A phenylalanine sits in a loop of the target, with an isoleucine nearby, two leucines on the adjoining helix and several arginines around them. This site belongs to a three-helix bundle dimerization domain-containing protein from an unclassified Mycobacterium, and the binder is a 125-residue nanobody.

Target sequence: MVVGVEIRSSEWTAIKQVVDRLKESFPAIAPDTVTLTVHHNHARYDGRRIRDFVPLLVERDARNELSRLQS

Starting nanobody: QVQLVESGGGSVQAGGSLRLSCAASGYTEDSNIMGWFRQAPGKEREGVAALGGDQPSIYYADSVKGRFTVSLDNAKNTVYLQMNSLKPEDTALYYCAALEDVNDDDGVKTIYFYWGQGTQVTVSA

Here is the predicted structure of the unmutated complex.
Amino acid sequence: MVVGVEIRSSEWTAIKQVVDRLKESFPAIAPDTVTLTVHHNHARYDGRRIRDFVPLLVERDARNELSRLQS
Amino acid sequence: QVQLVESGGGSVQAGGSLRLSCAASGYTEDSNIMGWFRQAPGKEREGVAALGGDQPSIYYADSVKGRFTVSLDNAKNTVYLQMNSLKPEDTALYYCAALEDVNDDDGVKTIYFYWGQGTQVTVSA
Repeated sequence: MVVGVEIRSSEWTAIKQVVDRLKESFPAIAPDTVTLTVHHNHARYDGRRIRDFVPLLVERDARNELSRLQS
Repeated sequence: QVQLVESGGGSVQAGGSLRLSCAASGYTEDSNIMGWFRQAPGKEREGVAALGGDQPSIYYADSVKGRFTVSLDNAKNTVYLQMNSLKPEDTALYYCAALEDVNDDDGVKTIYFYWGQGTQVTVSA
């Protein structure tokens, strides 16, 4: 892995895992809606320099949003 | 002012275990995400593990999954990192971090970090 390439493949892998976990947590919500919710929240962190915990933040935000859709 | 104090670092042989602690003081309402970064000589600082939220979401770097466990004692605002099956490549200065994220008006998040001074972990072959 070259320095500065990224954040890219491991972060995307983690985001895919977030989507998969949230689909399991919210089976009554359409899977495409879960996916879009995760990616929308992921985009809110574009441009941040320190990205190591971005998937944790995205999962927290998306879970909160999906929970509001069920209530 | 938020202060973070790490402890528990040291030297061990490969295969050994260490437990790091980080106590937070100077409490704020928004300091509910805590975790660990590390920096080895000549390398960039990398996130190791973190937790936060109501059912805490937990993050681990791929290189430590299955070996490290992060946990939080809410009553003491203390985060722990249990490090098992240590390898020489885990040698680094380990920093506790607390994170605040703030929404701005256009939907973008800004992340603020509070850092401890670091505790050294050295793993010999």

Numbering runs sequentially along each chain, without an antibody scheme. All structures here are computed, and each substitution's effect is inferred from a predicted interface rather than measured.

At the outset, the binder's Phe37, Ala50, Tyr59 and Leu99 gather around that phenylalanine, target Phe53, while CDR3 reaches target Arg44, Tyr45 and Arg48. Each candidate is made from the best design so far and compared with it.

## Arginine at 113

Binder Phe113, in CDR3, rests against target Ile50. How does arginine in place of Phe113 alter the interaction?

Prediction: The interaction is diminished.

No reliable pose emerges, so the new contacts are unknown. A charged side chain is probably a poor partner for nonpolar isoleucine. Phe113 stays.

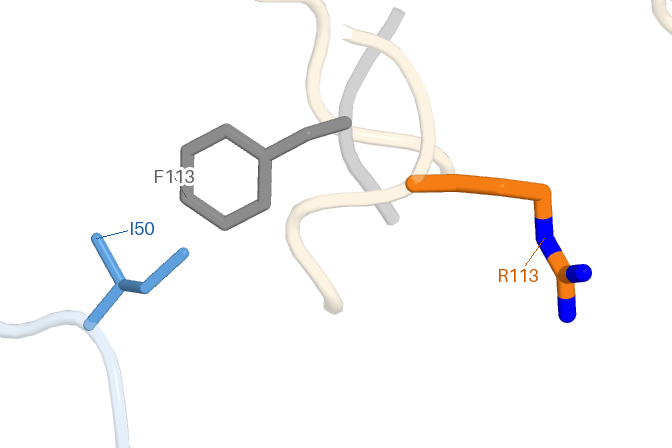
Arginine in place of Phe113 near target Ile50, with the old side chain gray, the new one orange and the target residue blue. The close-ups each come from a single predicted structure, whose polar contacts are dashed; the discussion ignores those that don't recur across predictions.

## Tyrosine at 109

Binder Lys109, in CDR3, lies against target Arg44 and Tyr45, makes backbone hydrogen bonds to Arg44 and Arg48, and forms a salt bridge with Asp61. Does tyrosine in place of Lys109 raise, lower or preserve binding?

Prediction: It lowers binding.

The binder cannot be placed with confidence. Lysine's flexible, charged chain may suit this spot better than a ring, despite the like charges of target Arg44 and Arg60 nearby. Lys109 stays.

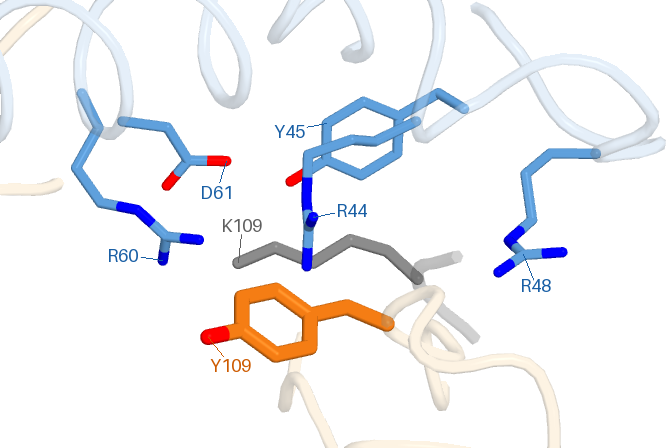
Tyrosine in place of Lys109, with target Arg44, Tyr45 and Asp61.

## Leucine at 57

Binder Ser57, in CDR2, only grazes target Leu56 and Glu59. With leucine in place of Ser57, is the binder better, worse or equivalent?

Prediction: A better binder.

The leucine settles against target Leu56, Glu59 and Arg60. It probably buries surface that serine cannot reach, since even charged residues have nonpolar stems. The substitution is carried forward.

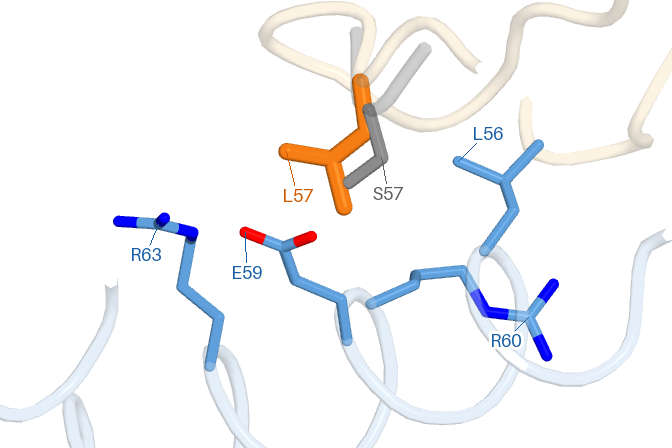
Leucine in place of Ser57, with target Leu56, Glu59 and Arg60.

## Glycine at 108

Binder Val108, in CDR3, makes only glancing contact with target Arg44. Is binding lower or higher with glycine in place of Val108?

Prediction: Much higher.

Glycine has just as little contact with target Arg44, so contacts do not explain the gain. Its backbone freedom may let the loop adopt a more comfortable shape. Gly108 is kept.

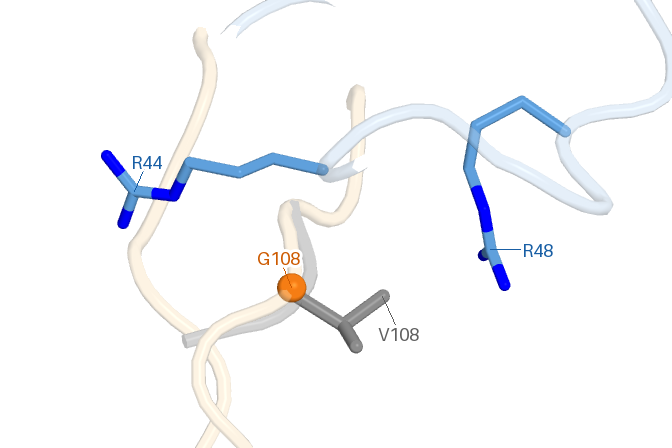
Glycine in place of Val108, with target Arg44 and Arg48.

## Arginine at 109

Binder Lys109 still engages target Arg44, Tyr45, Arg48 and Asp61. What does arginine in place of Lys109 do to the interaction?

Prediction: The interaction is greatly diminished.

Arginine keeps the same contacts and adds a hydrogen bond to target Tyr45, which leaves the loss unexplained. Perhaps its broad, flat tip fits less easily near the target's own arginines. Lysine remains.

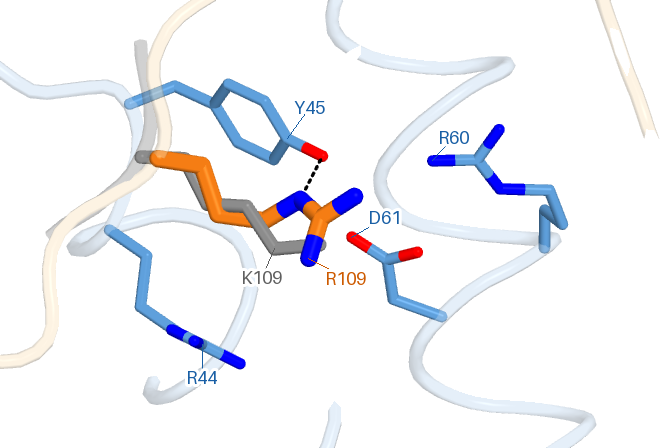
Arginine in place of Lys109, with target Arg44, Tyr45, Arg60 and Asp61.

## Leucine at 113

The ring of binder Phe113 meets target Ile50. Is binding raised, lowered or preserved by leucine in place of Phe113?

Prediction: It is lowered sharply.

There is no dependable pose to inspect. With both leucine and arginine faring worse, the likely lesson is that the ring's size and shape matter along with its nonpolar character. Phenylalanine remains.

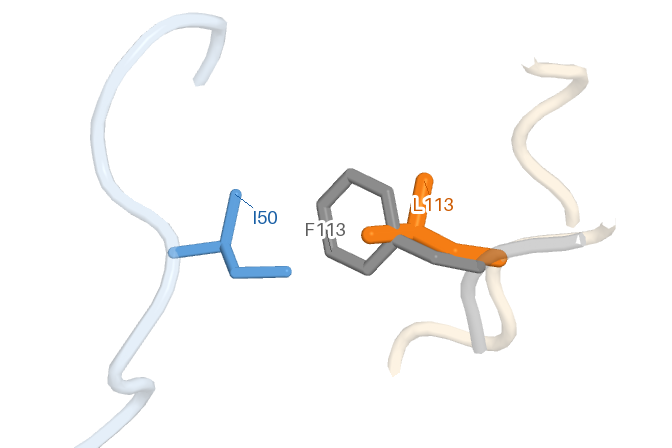
Leucine in place of Phe113, with target Ile50.

## Leucine at 50

Binder Ala50, in CDR2, sits against target Phe53. Does leucine in place of Ala50 make a better, worse or equivalent binder?

Prediction: A much worse binder.

The pose is uncertain. Alanine's small methyl group presumably leaves room for the target's ring, which leucine would crowd. Ala50 is retained.

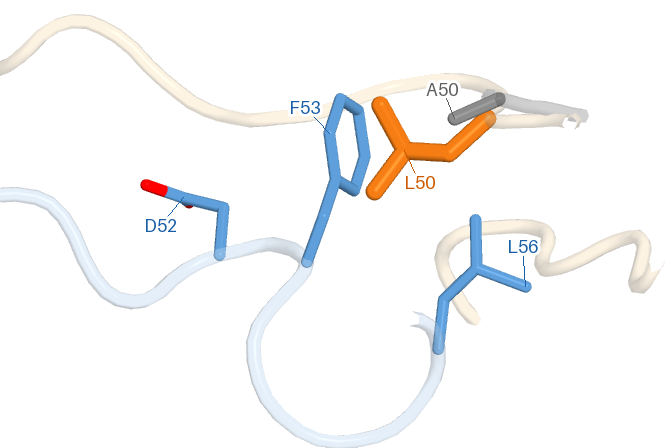
Leucine in place of Ala50, laid onto the earlier design's pose, with target Asp52, Phe53 and Leu56.

## Serine at 107

Binder Gly107, in CDR3, hydrogen-bonds through its backbone to target Arg44. With serine in place of Gly107, is binding lower or higher?

Prediction: Much lower.

No trustworthy pose is available. Serine has the same backbone bonding groups, so the loop may need a bend that glycine makes more easily. Gly107 stays.

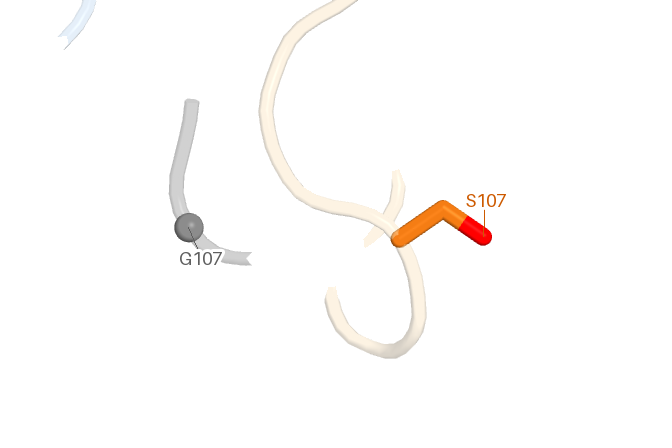
Serine in place of Gly107, laid onto the earlier design's pose.

## Positions 31, 32 and 52

In the binder's CDR1, Ser31 makes a backbone hydrogen bond to target Arg60. Binder Asn32 and, in CDR2, Gly52 have no lasting target contact. How does the interaction change with asparagine in place of Ser31, lysine in place of Asn32 and threonine in place of Gly52?

Prediction: The interaction is enhanced.

Binder Thr52 now leans on target Leu56, which binder Ile33 releases, and neither Asn31 nor Lys32 holds a steady contact. The new packing may help, but no substitution can be credited alone. All three are carried forward.

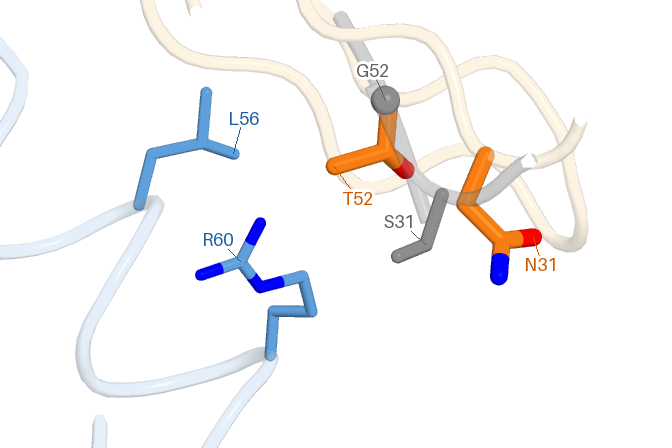
Asparagine in place of Ser31 and threonine in place of Gly52, with target Leu56 and Arg60.

## Asparagine at 101

Binder Asp101, in CDR3, forms a salt bridge with target Arg60 while lying near the like charge of target Asp61. Does asparagine in place of Asp101 raise, lower or preserve binding?

Prediction: It lowers binding.

Asparagine hydrogen-bonds to target Tyr45 and Arg60. Binder Asn31 and Ile33 also reach that arginine, while binder Lys109 loses its backbone bond to target Arg48. The salt bridge seems worth more than these neutral replacements, and Asp101 stays.

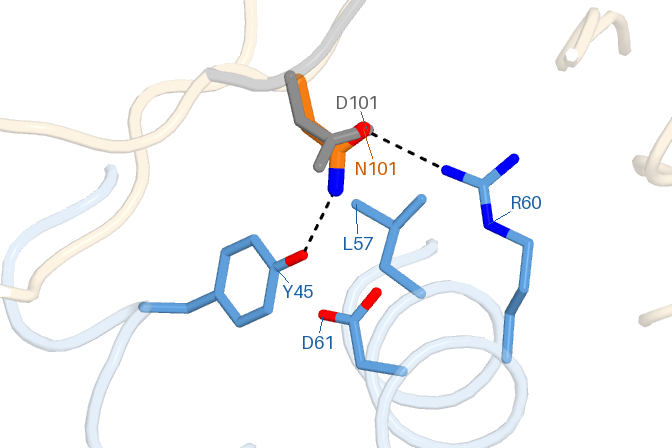
Asparagine in place of Asp101, with target Tyr45, Arg60 and Asp61.

## Threonine at 58

Binder Ile58, in CDR2, just brushes target Leu56. Is the binder better, worse or equivalent with threonine in place of Ile58?

Prediction: A better binder.

Threonine's contact is equally faint, but binder Gln55 now lies against target Arg63. The benefit may be indirect, through a small shift in CDR2. Thr58 joins the best design so far.

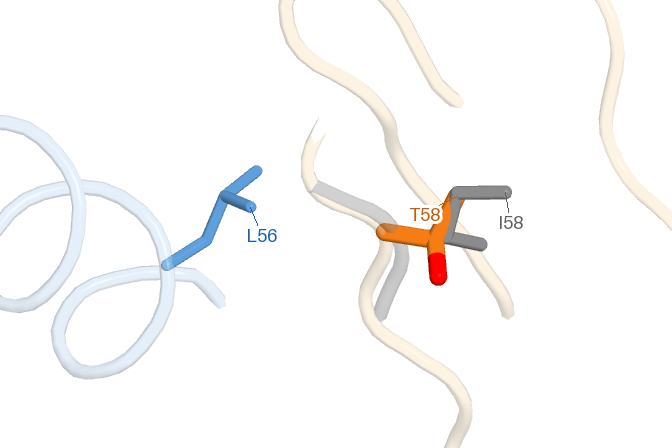
Threonine in place of Ile58, with target Leu56.

## Positions 32, 109 and 113

Binder Lys32 has no steady partner, and Phe113 meets target Ile50. Binder Lys109 holds target Arg44, Tyr45 and Arg48, by now without its salt bridge. Is binding lower or higher with phenylalanine in place of Lys32, arginine in place of Lys109 and leucine in place of Phe113?

Prediction: Much lower.

Phe32 skims target Arg60, and Leu113 still meets target Ile50. Arg109 pairs with target Asp61 but loses the backbone bonds, and binder Asn103 lets go of target Arg44. The substitutions at 109 and 113 each fare badly alone and probably contribute here. None of the three is kept.

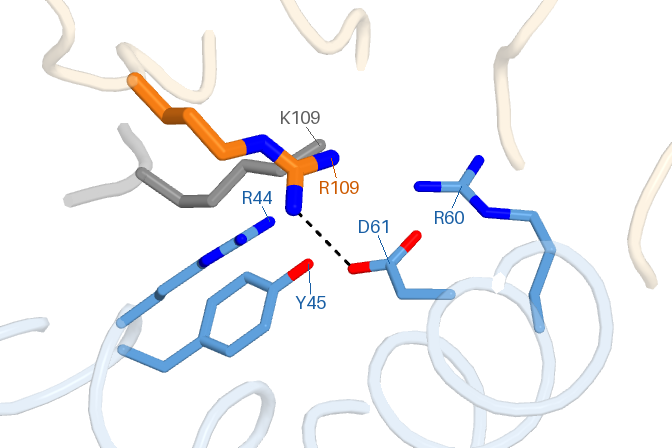
Arginine in place of Lys109, with target Arg44, Tyr45, Arg60 and Asp61.

## Positions 99, 109 and 113

Binder Leu99, in CDR3, touches target Phe53, while Lys109 and Phe113 have the partners just described. How is the interaction altered by isoleucine in place of Leu99, arginine in place of Lys109 and leucine in place of Phe113?

Prediction: The interaction is greatly diminished.

All three positions keep their contacts, and binder Asp104 gains a salt bridge with target Arg48. However, binder Phe37 parts from target Asp52, and binder Gln55 from target Arg63 and Asn64. Isoleucine's effect cannot be separated from that of its two unfavorable companions. The candidate is set aside.

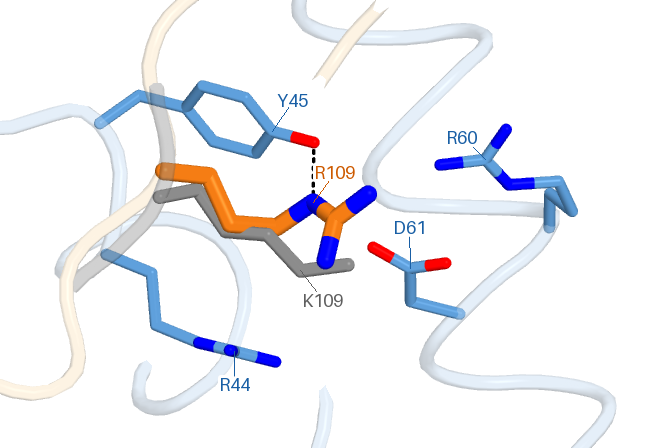
Arginine in place of Lys109, beside target Arg44, Tyr45, Arg60 and Asp61.

## Threonine at 59

Binder Tyr59, in CDR2, lies across target Phe53 and Leu56. Does threonine in place of Tyr59 raise, lower or preserve binding?

Prediction: It roughly preserves binding.

Threonine reaches both residues, suggesting that a ring is dispensable here. Binder Gln55 gains a hydrogen bond to the backbone of target Arg60, while binder Leu99 leaves target Phe53. With no clear gain, Tyr59 stays.

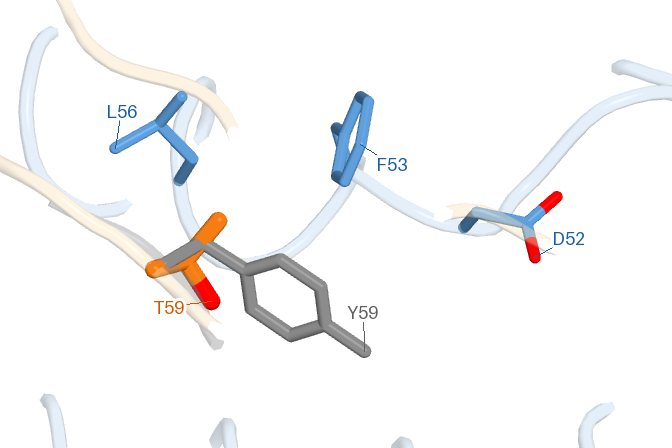
Threonine in place of Tyr59, with target Asp52, Phe53 and Leu56.

## Positions 99, 109 and 110

Binder Leu99 touches target Phe53, binder Lys109 holds target Arg44, Tyr45 and Arg48, and binder Thr110 grazes that last arginine. Do isoleucine in place of Leu99, arginine in place of Lys109 and arginine in place of Thr110 make a better, worse or equivalent binder?

Prediction: A much worse binder.

Ile99 shifts to target Leu57, and Arg110 finds no steady partner. Arg109 pairs with target Asp61 but loses its backbone bonds, and binder Asn103 and Gly107 lose their bonds to target Arg44. This loosening of CDR3 plausibly explains the loss, though each substitution's share is unknown. None is kept.

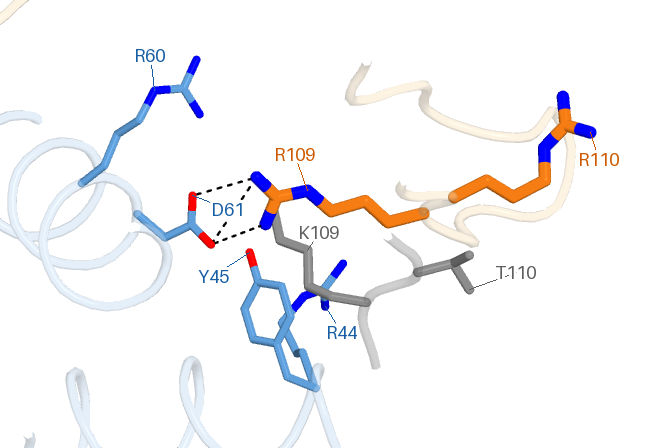
Arginines in place of Lys109 and Thr110, with the old binder laid onto the new pose near target Arg44, Tyr45, Arg60 and Asp61.

## Leucine at 113 in a new setting

Binder Phe113 still rests on target Ile50, but CDR1 and CDR2 now differ from those of the earlier single-substitution candidate. Is binding lower or higher with leucine in place of Phe113?

Prediction: Much lower.

Leucine reaches target Ile50, yet binder Phe37 loses its packing against target Ile50, Asp52 and Phe53. New contacts with target Pro55 and Gln17 apparently do not compensate. The ring at 113 may help keep the framework seated, and it stays.

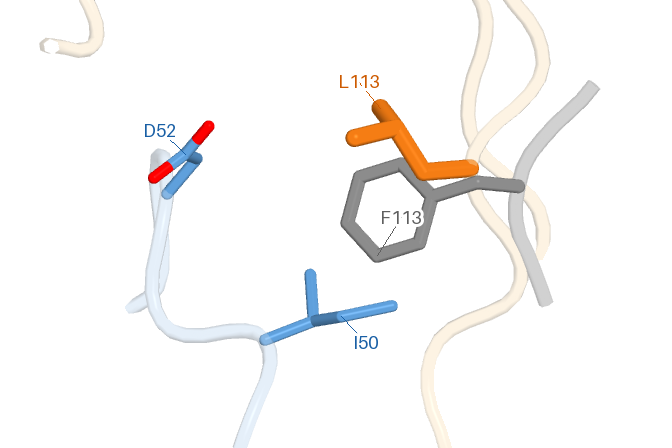
Leucine in place of Phe113, with target Ile50 and Asp52.

## Tyrosine at 57

The binder's Leu57 now lies against target Glu59 and Arg60. How does tyrosine in place of Leu57 alter the interaction?

Prediction: The interaction is diminished.

Tyrosine keeps both contacts and adds packing and a hydrogen bond with target Arg63, while binder Gln55 loses its packing there. With serine also behind leucine, a medium-sized nonpolar side chain seems to fill the space without displacing a neighbor. Leucine is retained.

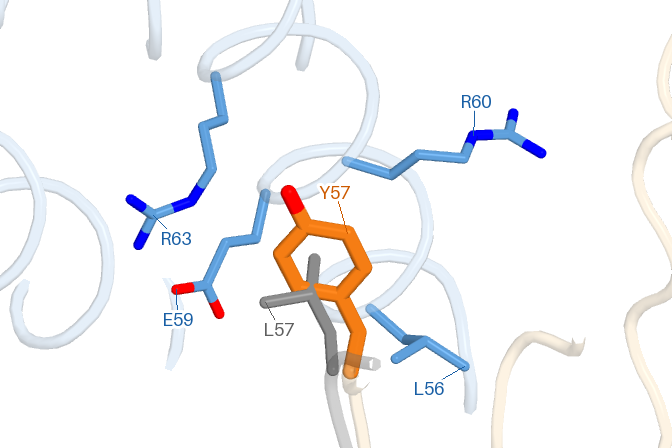
Tyrosine in place of binder Leu57, with target Glu59, Arg60 and Arg63.

## What the target wants

The best design overall carries Asn31, Lys32, Thr52, Leu57, Thr58 and Gly108, and is predicted to bind far better than the starting nanobody.

Final sequence: QVQLVESGGGSVQAGGSLRLSCAASGYTEDNKIMGWFRQAPGKEREGVAALTGDQPLTYYADSVKGRFTVSLDNAKNTVYLQMNSLKPEDTALYYCAALEDVNDDDGGKTIYFYWGQGTQVTVSA

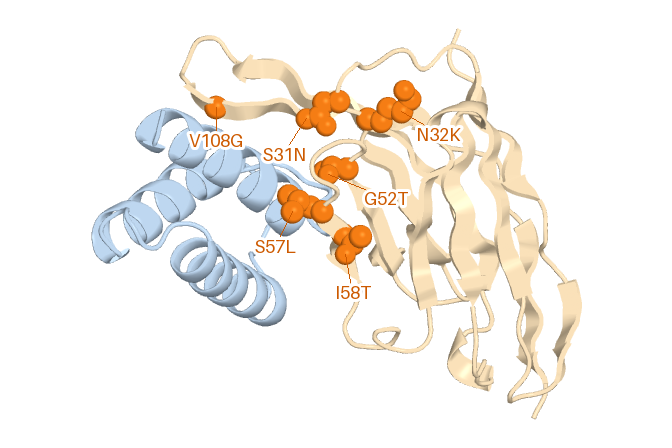
The whole final complex, with the target pale blue, the binder pale orange and the side chains that differ from the start as orange spheres.

The predictions favor a closely fitted nonpolar surface over target Ile50 and Phe53, built from binder Phe37, Leu99, a small Ala50 and an aromatic Phe113. Binder position 59 accepts tyrosine or threonine. Along the target helix bearing Leu56, Glu59 and Arg60, they favor binder Leu57 and Thr58, with Thr52 supported only as part of a group.

In CDR3, they favor a negative charge at 101 facing target Arg60, glycines at 107 and 108, and lysine at 109, its backbone bonded to target Arg44 and Arg48. They argue against extra bulk at binder position 50, tyrosine at 57, a neutral amide at 101, serine at 107, arginine or tyrosine at 109, and loss of the ring at 113, even when the replacement looks conservative or adds contacts.